# Covering a helix, a strand and a loop on a RimI-like acetylase

The surface covered here is a mixed one: part of a helix, an exposed strand beside it, and a short loop that leads into the helix. It belongs to a ribosomal protein S18 acetylase RimI-like enzyme from Gammaproteobacteria, and the binder is a 67-residue miniprotein. Everything said here about structure and binding comes from computer prediction, not from measurement, and whether any of these designs really binds is unknown.

Target sequence: MMDESDLSEASLVHKAAFPRQSFSSDWLACNLKAYPRFLSFVAERDNQIVGYIVWAQKSGFRAEAVLELEQLAVSPAHQGQGIGRNLIEQSLPLVKDELAKKNSKLKHIMVTTRADNHAQQLYKNTLGAEVEATISNLYSADEVLMIARNV

Starting binder: MVEKFELRIGGVTRPVYEVYDGDKLLLTVTVKDGKIISKDYESVDLSPEEEKLADEVIDALEKEEEN

On the target, the helix offers I83, R85, N86, L87, E89, Q90 and L94. The strand adds V42 to R45, and the loop adds G80 to G82. So the patch has greasy spots, amides that can hydrogen bond, and charges of both signs. The starting binder meets it mainly with its first strand, where F5, L7 and I9 pack against the target, while three more strands add polar contacts. That design is the first reference. A candidate replaces it only if it is predicted to bind better.

## I9→L/K39→M/E42→L

Problem: In the reference, the binder's I9 packs on the target's A43, N86, L87 and Q90. K39 grazes R85, and E42 packs on G80. Is it true, as a colleague thinks, that the I9→L/K39→M/E42→L candidate is predicted to bind more poorly than the reference?

Solution: Yes, the colleague's view matches the prediction, and the reference stays. The model finds no dependable placement for this candidate, so its new contacts can't be read. One possible factor is shape: leucine is as greasy as isoleucine but branches differently, which can matter in a packed spot. The three substitutions can't be separated.

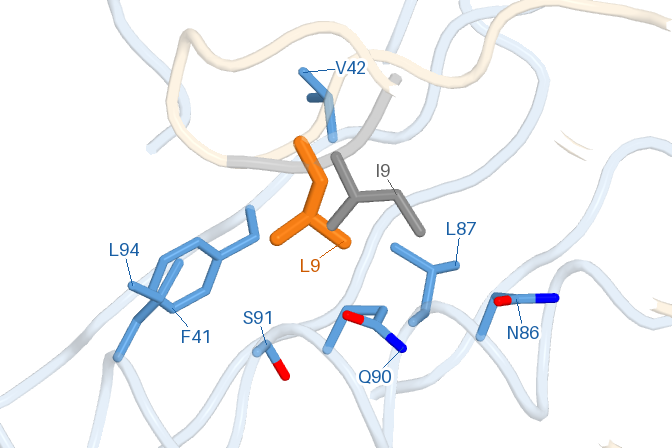
Close-up of I9→L, with the old side chain in gray, the new one in orange and target residues, including N86, L87 and Q90, in blue. Each close-up shows one of several predicted models, with close polar atoms joined by dashes; the description keeps to bonds found in a majority of the models.

## E6→D/R8→E/I9→E

Problem: E6 lies lightly against the target's E44 and R45. R8 forms a salt bridge with E44 and also a backbone hydrogen bond to it, and I9 fills its greasy spot. Is the E6→D/R8→E/I9→E candidate predicted to be a weaker or a stronger partner for the target?

Solution: Weaker, it appears, and the reference is kept. The predicted complex loses its definition. Charge is the likely trouble, since glutamate at 8 would face the like-charged E44 and glutamate at 9 would replace a greasy side chain.

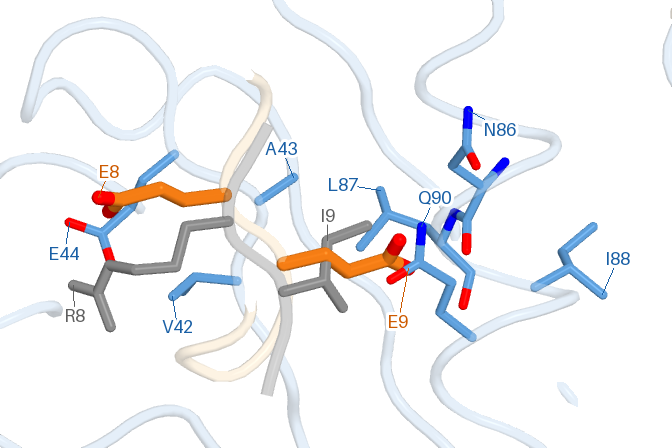
Close-up of I9→E and R8→E, laid onto the earlier design's pose, with target residues including A43, E44, L87 and Q90.

## L7→A/R8→A/S38→T

Problem: L7 packs on the target's I83 and N86, R8 pairs with E44, and S38, on the fourth strand, hydrogen bonds to E89. Does L7→A/R8→A/S38→T leave predicted binding unchanged?

Solution: No, predicted binding goes down, and the reference remains. The binder's position can't be modelled with any certainty. Alanine at 7 is much smaller than leucine, so lost greasy surface is a reasonable suspect, though the other two substitutions may share the blame.

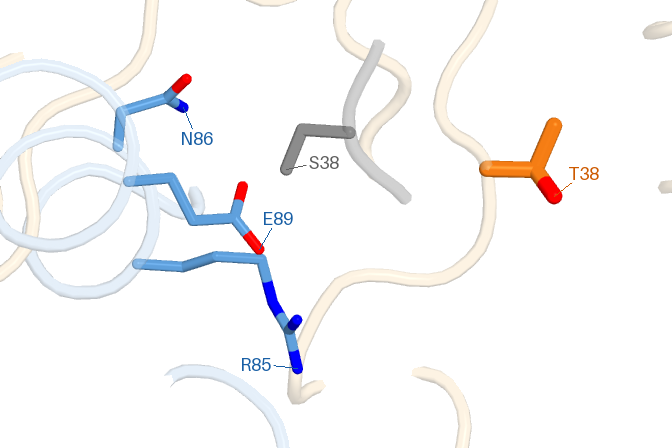
Close-up of S38→T, laid onto the earlier design's pose, with the target's R85, N86 and E89.

## R14→Y/E18→R

Problem: Both positions are on the second strand. R14 packs on the target's Q90 and hydrogen bonds to it, while E18 only brushes Q81. Is it true, as a colleague suspects, that the R14→Y/E18→R candidate is predicted to bind less well than the reference?

Solution: No, it is predicted to bind more strongly, and both substitutions are carried forward. Y14 still packs on Q90, without the hydrogen bond. R18 now packs on Q81, and its side chain hydrogen bonds to the backbone of G80. T28's packing on Q81 weakens. The new contacts at 18 plausibly help, but the pair was tested together.

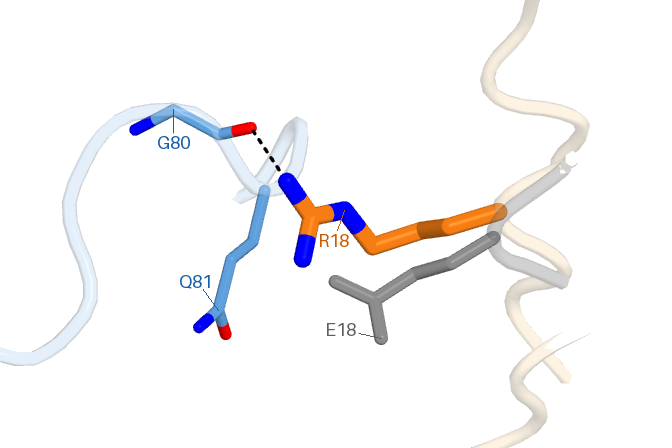
Close-up of E18→R, with the target's G80 and Q81.

## R8→V/V16→I/S38→D

Problem: R8 holds E44 by a salt bridge and a backbone hydrogen bond. V16 sits lightly near the target's Q81 and N86, and S38 hydrogen bonds to E89. Is the R8→V/V16→I/S38→D candidate predicted to be weaker or stronger?

Solution: Stronger, it appears, and all three substitutions join the reference. V8 keeps the backbone hydrogen bond to E44 but gives up the salt bridge. I16 touches the target as lightly as before. D38 forms a salt bridge with R85, at the cost of sitting near the like-charged E89. That new charge pair may contribute, though nothing here isolates it.

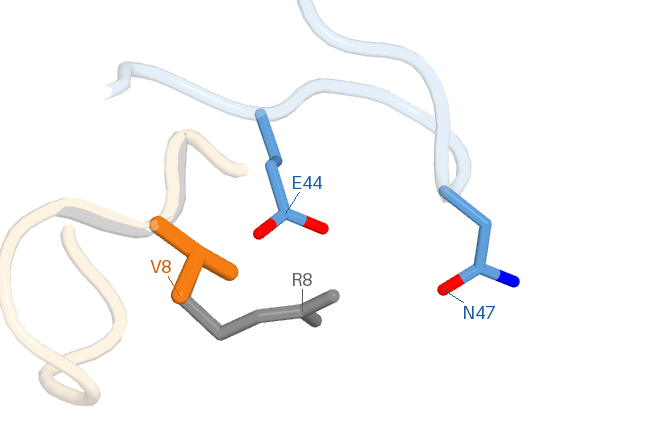
Close-up of R8→V, with the target's E44 and N47.

## F5→N/G10→D/R18→I/D40→N

Problem: F5 packs on the target's R45 and Q81. G10, in the loop after the first strand, lies close to M1, V42 and L94. R18 holds G80 and Q81, and D40 makes a salt bridge with R85. Does F5→N/G10→D/R18→I/D40→N leave predicted binding unchanged?

Solution: No, it falls by a large margin, and the reference stands. No trustworthy interface is left to describe. Lost charge is one likely cause, because neither isoleucine at 18 nor asparagine at 40 carries the charge of the residue it replaces.

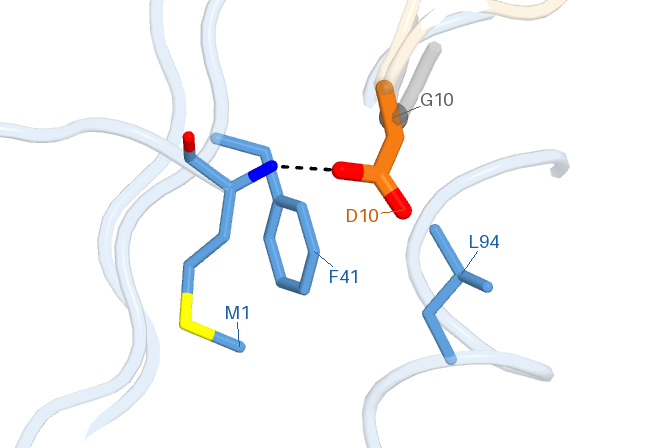
Close-up of G10→D, with the target's M1, F41 and L94.

## E6→D/V12→I/S47→T

Problem: E6 makes slight contact with the target's E44 and R45, while V12 and S47 have no steady contact with the target. Is it true, as a colleague believes, that the E6→D/V12→I/S47→T candidate is predicted to bind more poorly than the reference?

Solution: No, predicted binding is about the same, and the reference is left as it was. D6 touches E44 and R45 as lightly as E6 did, and the other two still touch nothing. L7 loses its packing on A43, with no clear effect on the outcome. The likely reason is that these are small changes, each keeping the character of the old side chain.

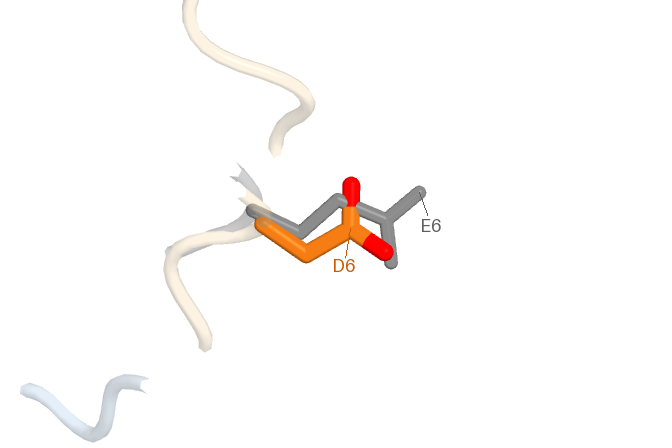
Close-up of E6→D, where no target residue is close enough to be drawn.

## F5→H/V8→S/R18→M

Problem: F5 packs on the target's R45 and Q81, V8 has its backbone hydrogen bond to E44, and R18 reaches G80 and Q81. Is the F5→H/V8→S/R18→M candidate predicted to be a weaker or a stronger partner?

Solution: Much weaker, it appears, so nothing is carried forward. The prediction can't settle on how the two proteins meet. Polarity may be the problem: histidine and serine are both less greasy than the residues they replace. The loss can't be assigned to one position.

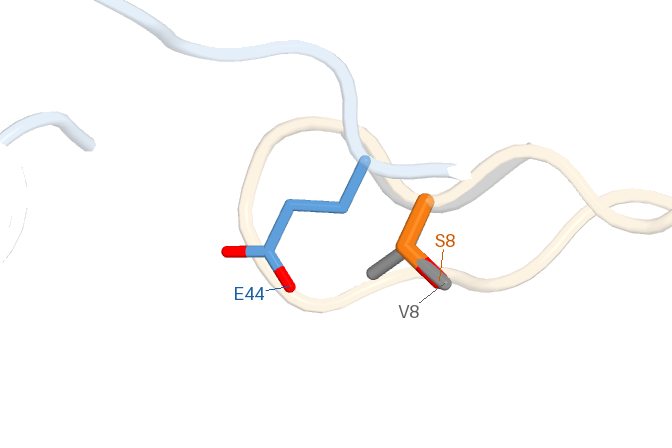
Close-up of V8→S, with the target's E44.

## G10→I/Y14→H/T30→S

Problem: G10 sits near the target's M1, V42 and L94. Y14 packs on Q90, and T30, on the third strand, hydrogen bonds to N86. Does G10→I/Y14→H/T30→S leave predicted binding unchanged?

Solution: No, it drops sharply, and the reference holds. The modelled arrangement is too uncertain to yield contacts. Size is a fair guess, since isoleucine adds a bulky side chain where glycine has none, close to the target.

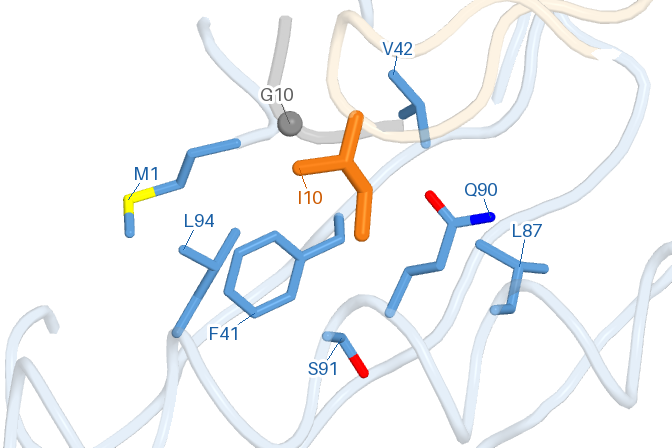
Close-up of G10→I, with target residues including M1, V42, L87 and L94.

## K24→R/T28→V/E42→R/E51→Q

Problem: T28 grazes the target's Q81. In the current reference K24, E42 and E51 make no steady contact with the target. Is it true, as a colleague argues, that the K24→R/T28→V/E42→R/E51→Q candidate is predicted to bind less tightly than the reference?

Solution: No, it is predicted to bind more tightly, and all four substitutions are kept. V28 lightly touches Q81 and G82, R42 lightly touches G80 and G82, and R24 and Q51 touch nothing. R18 trades its hydrogen bond to the G80 backbone for one to Q81, and now lies near the like-charged R45. These modest shifts don't fully explain the gain.

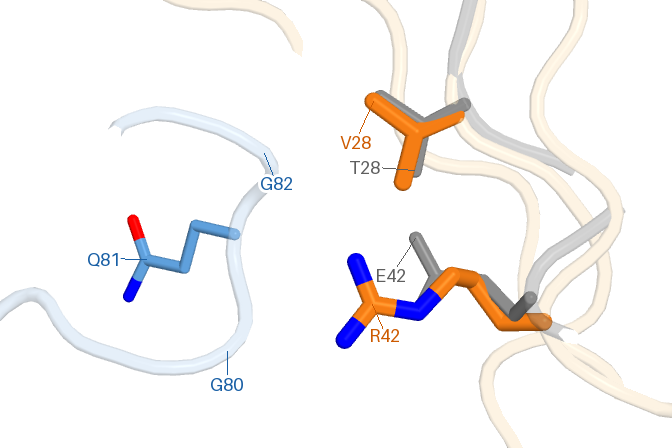
Close-up of T28→V and E42→R, with the target's G80, Q81 and G82.

## L7→F/I9→L/Y14→Q/I16→F

Problem: L7 packs on the target's A43, I83 and N86, next to I9 on A43, N86, L87 and Q90. Y14 packs on Q90, and I16 skims Q81 and N86. Is the L7→F/I9→L/Y14→Q/I16→F candidate predicted to be weaker or stronger?

Solution: Far weaker, it appears, and the reference is unchanged. The binder has no reliable predicted seat on the target. Phenylalanine is larger than the residues it replaces at 7 and 16, so crowding is possible, but four substitutions at once leave the cause open.

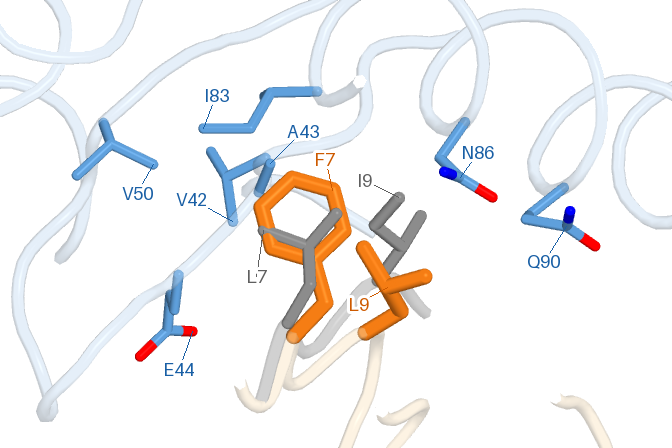
Close-up of L7→F and I9→L, laid onto the earlier design's pose, with target residues including A43, I83, N86 and Q90.

## F5→W/I9→F/R18→W/D38→E

Problem: F5 now packs on the target's I83 as well as R45 and Q81. I9 holds its usual spot, R18 hydrogen bonds to Q81, and D38 has its salt bridge with R85. Does F5→W/I9→F/R18→W/D38→E leave predicted binding unchanged?

Solution: No, it goes down by a wide margin, and the reference survives. No firm binding mode emerges from the model. Added bulk is the simplest inference, as positions 5 and 9 both receive a larger side chain.

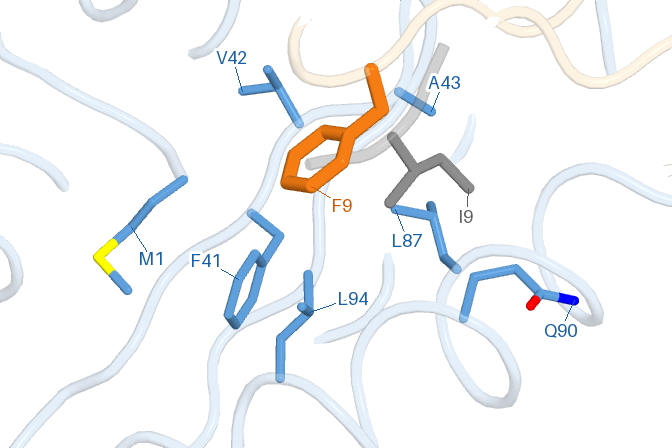
Close-up of I9→F, laid onto the earlier design's pose, with target residues including V42, A43, L87 and L94.

## L7→Y/G10→D/L25→I

Problem: L7 packs on the target's A43, I83 and N86, G10 lies near M1, V42 and L94, and L25 brushes G80. Is it true, as a colleague expects, that the L7→Y/G10→D/L25→I candidate is predicted to bind more poorly than the reference?

Solution: Yes, and by a large amount, so the reference stays. Where the binder would sit is left unresolved. Polarity is a likely factor, as tyrosine brings a hydroxyl and aspartate a charge to places near greasy target residues.

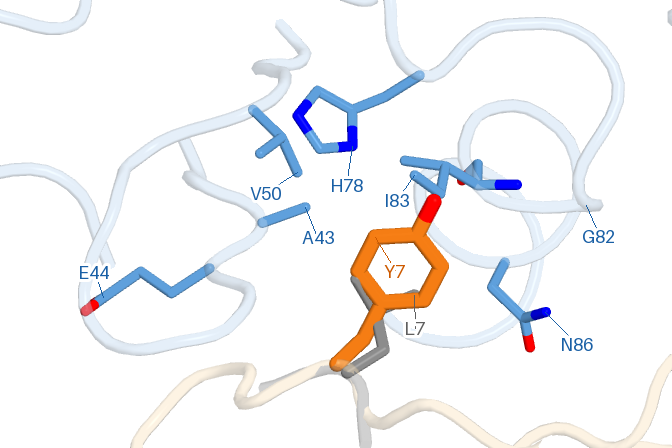
Close-up of L7→Y, laid onto the earlier design's pose, with target residues including A43, E44, I83 and N86.

## L7→D/I9→L/Y14→R

Problem: L7 and I9 supply neighboring greasy contacts, and Y14 packs on the target's Q90. Arginine at 14 would restore the starting residue. Is the L7→D/I9→L/Y14→R candidate predicted to be a weaker or a stronger partner?

Solution: Much weaker, it appears, and none of the three is adopted. The computed complex is not definite enough to interpret. Aspartate at 7 would set a charge where leucine met A43 and I83, which is a plausible cause but not an isolated one.

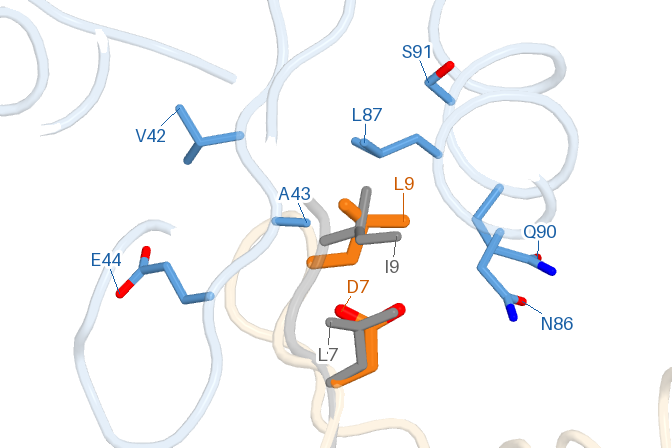
Close-up of I9→L and L7→D, laid onto the earlier design's pose, with target residues including A43, N86, L87 and Q90.

## L53→M/A54→V/N67→Q

Problem: L53 and A54 are on the binder's helix and N67 is its last residue. None has a steady contact with the target. Does L53→M/A54→V/N67→Q leave predicted binding unchanged?

Solution: No, predicted binding goes up, and all three substitutions enter the reference. The new residues don't touch the target either, so the contacts offer no explanation.

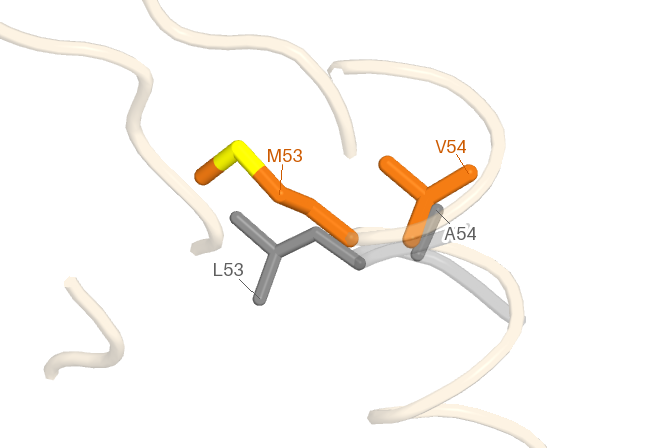
Close-up of L53→M and A54→V, where no target residue is close enough to be drawn.

## F5→T/L7→F

Problem: F5 packs on the target's R45, Q81 and I83, and L7 on A43, I83 and N86. Is it true, as a colleague says, that the F5→T/L7→F candidate is predicted to bind worse than the reference?

Solution: Yes, far worse, and the reference is not replaced. The interface can't be modelled with confidence. Size may matter at both places, since threonine is much smaller than phenylalanine, and phenylalanine is larger than leucine.

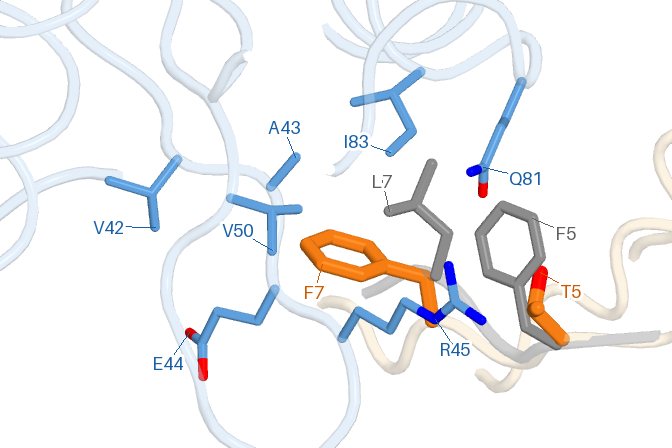
Close-up of L7→F and F5→T, laid onto the earlier design's pose, with target residues including A43, R45, Q81 and I83.

## The best design

The overall best is the reference that came out of L53→M/A54→V/N67→Q. It carries twelve substitutions from the four successful candidates and is predicted to bind far better than the starting design.

Final binder: MVEKFELVIGGVTYPIYRVYDGDRLLLVVTVKDGKIIDKDYRSVDLSPEEQKMVDEVIDALEKEEEQ

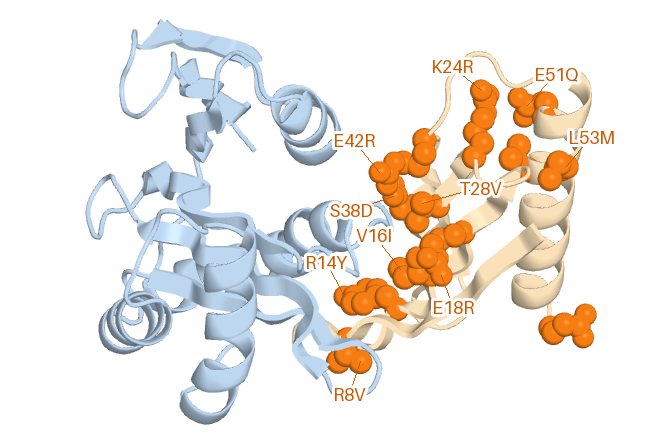
The whole final complex, with the target in pale blue, the binder in pale orange and the side chains that differ from the start as orange spheres.

## What this target wants from a binder

The predictions favor a greasy first strand: phenylalanine at 5, leucine at 7 and isoleucine at 9, set against A43, I83, L87 and the flanks of R45, Q81, N86 and Q90. Every candidate that changed one of these lost ground, whether the new side chain was smaller, larger, polar or charged. Other substitutions always came along, so how much each position matters is uncertain. Position 8, between them, accepts valine, which keeps the backbone hydrogen bond to E44.

Around that core, the predictions favor tyrosine at 14 against Q90, arginine at 18 to hydrogen bond near Q81, and threonine at 30 to hydrogen bond to N86. Aspartates at 38 and 40 suit the positive R85, although 38 also lies near the negative E89. Glycine at 10 looks worth keeping, since both aspartate and isoleucine appeared only in candidates that fell far behind.

What to avoid, on this evidence, is charge in the greasy strand, extra bulk at 7, 9 or 10, and the loss of charge at 18 or 40. Residues away from the interface deserve attention too: one improvement came entirely from positions that never touch the target, for reasons the contacts don't reveal.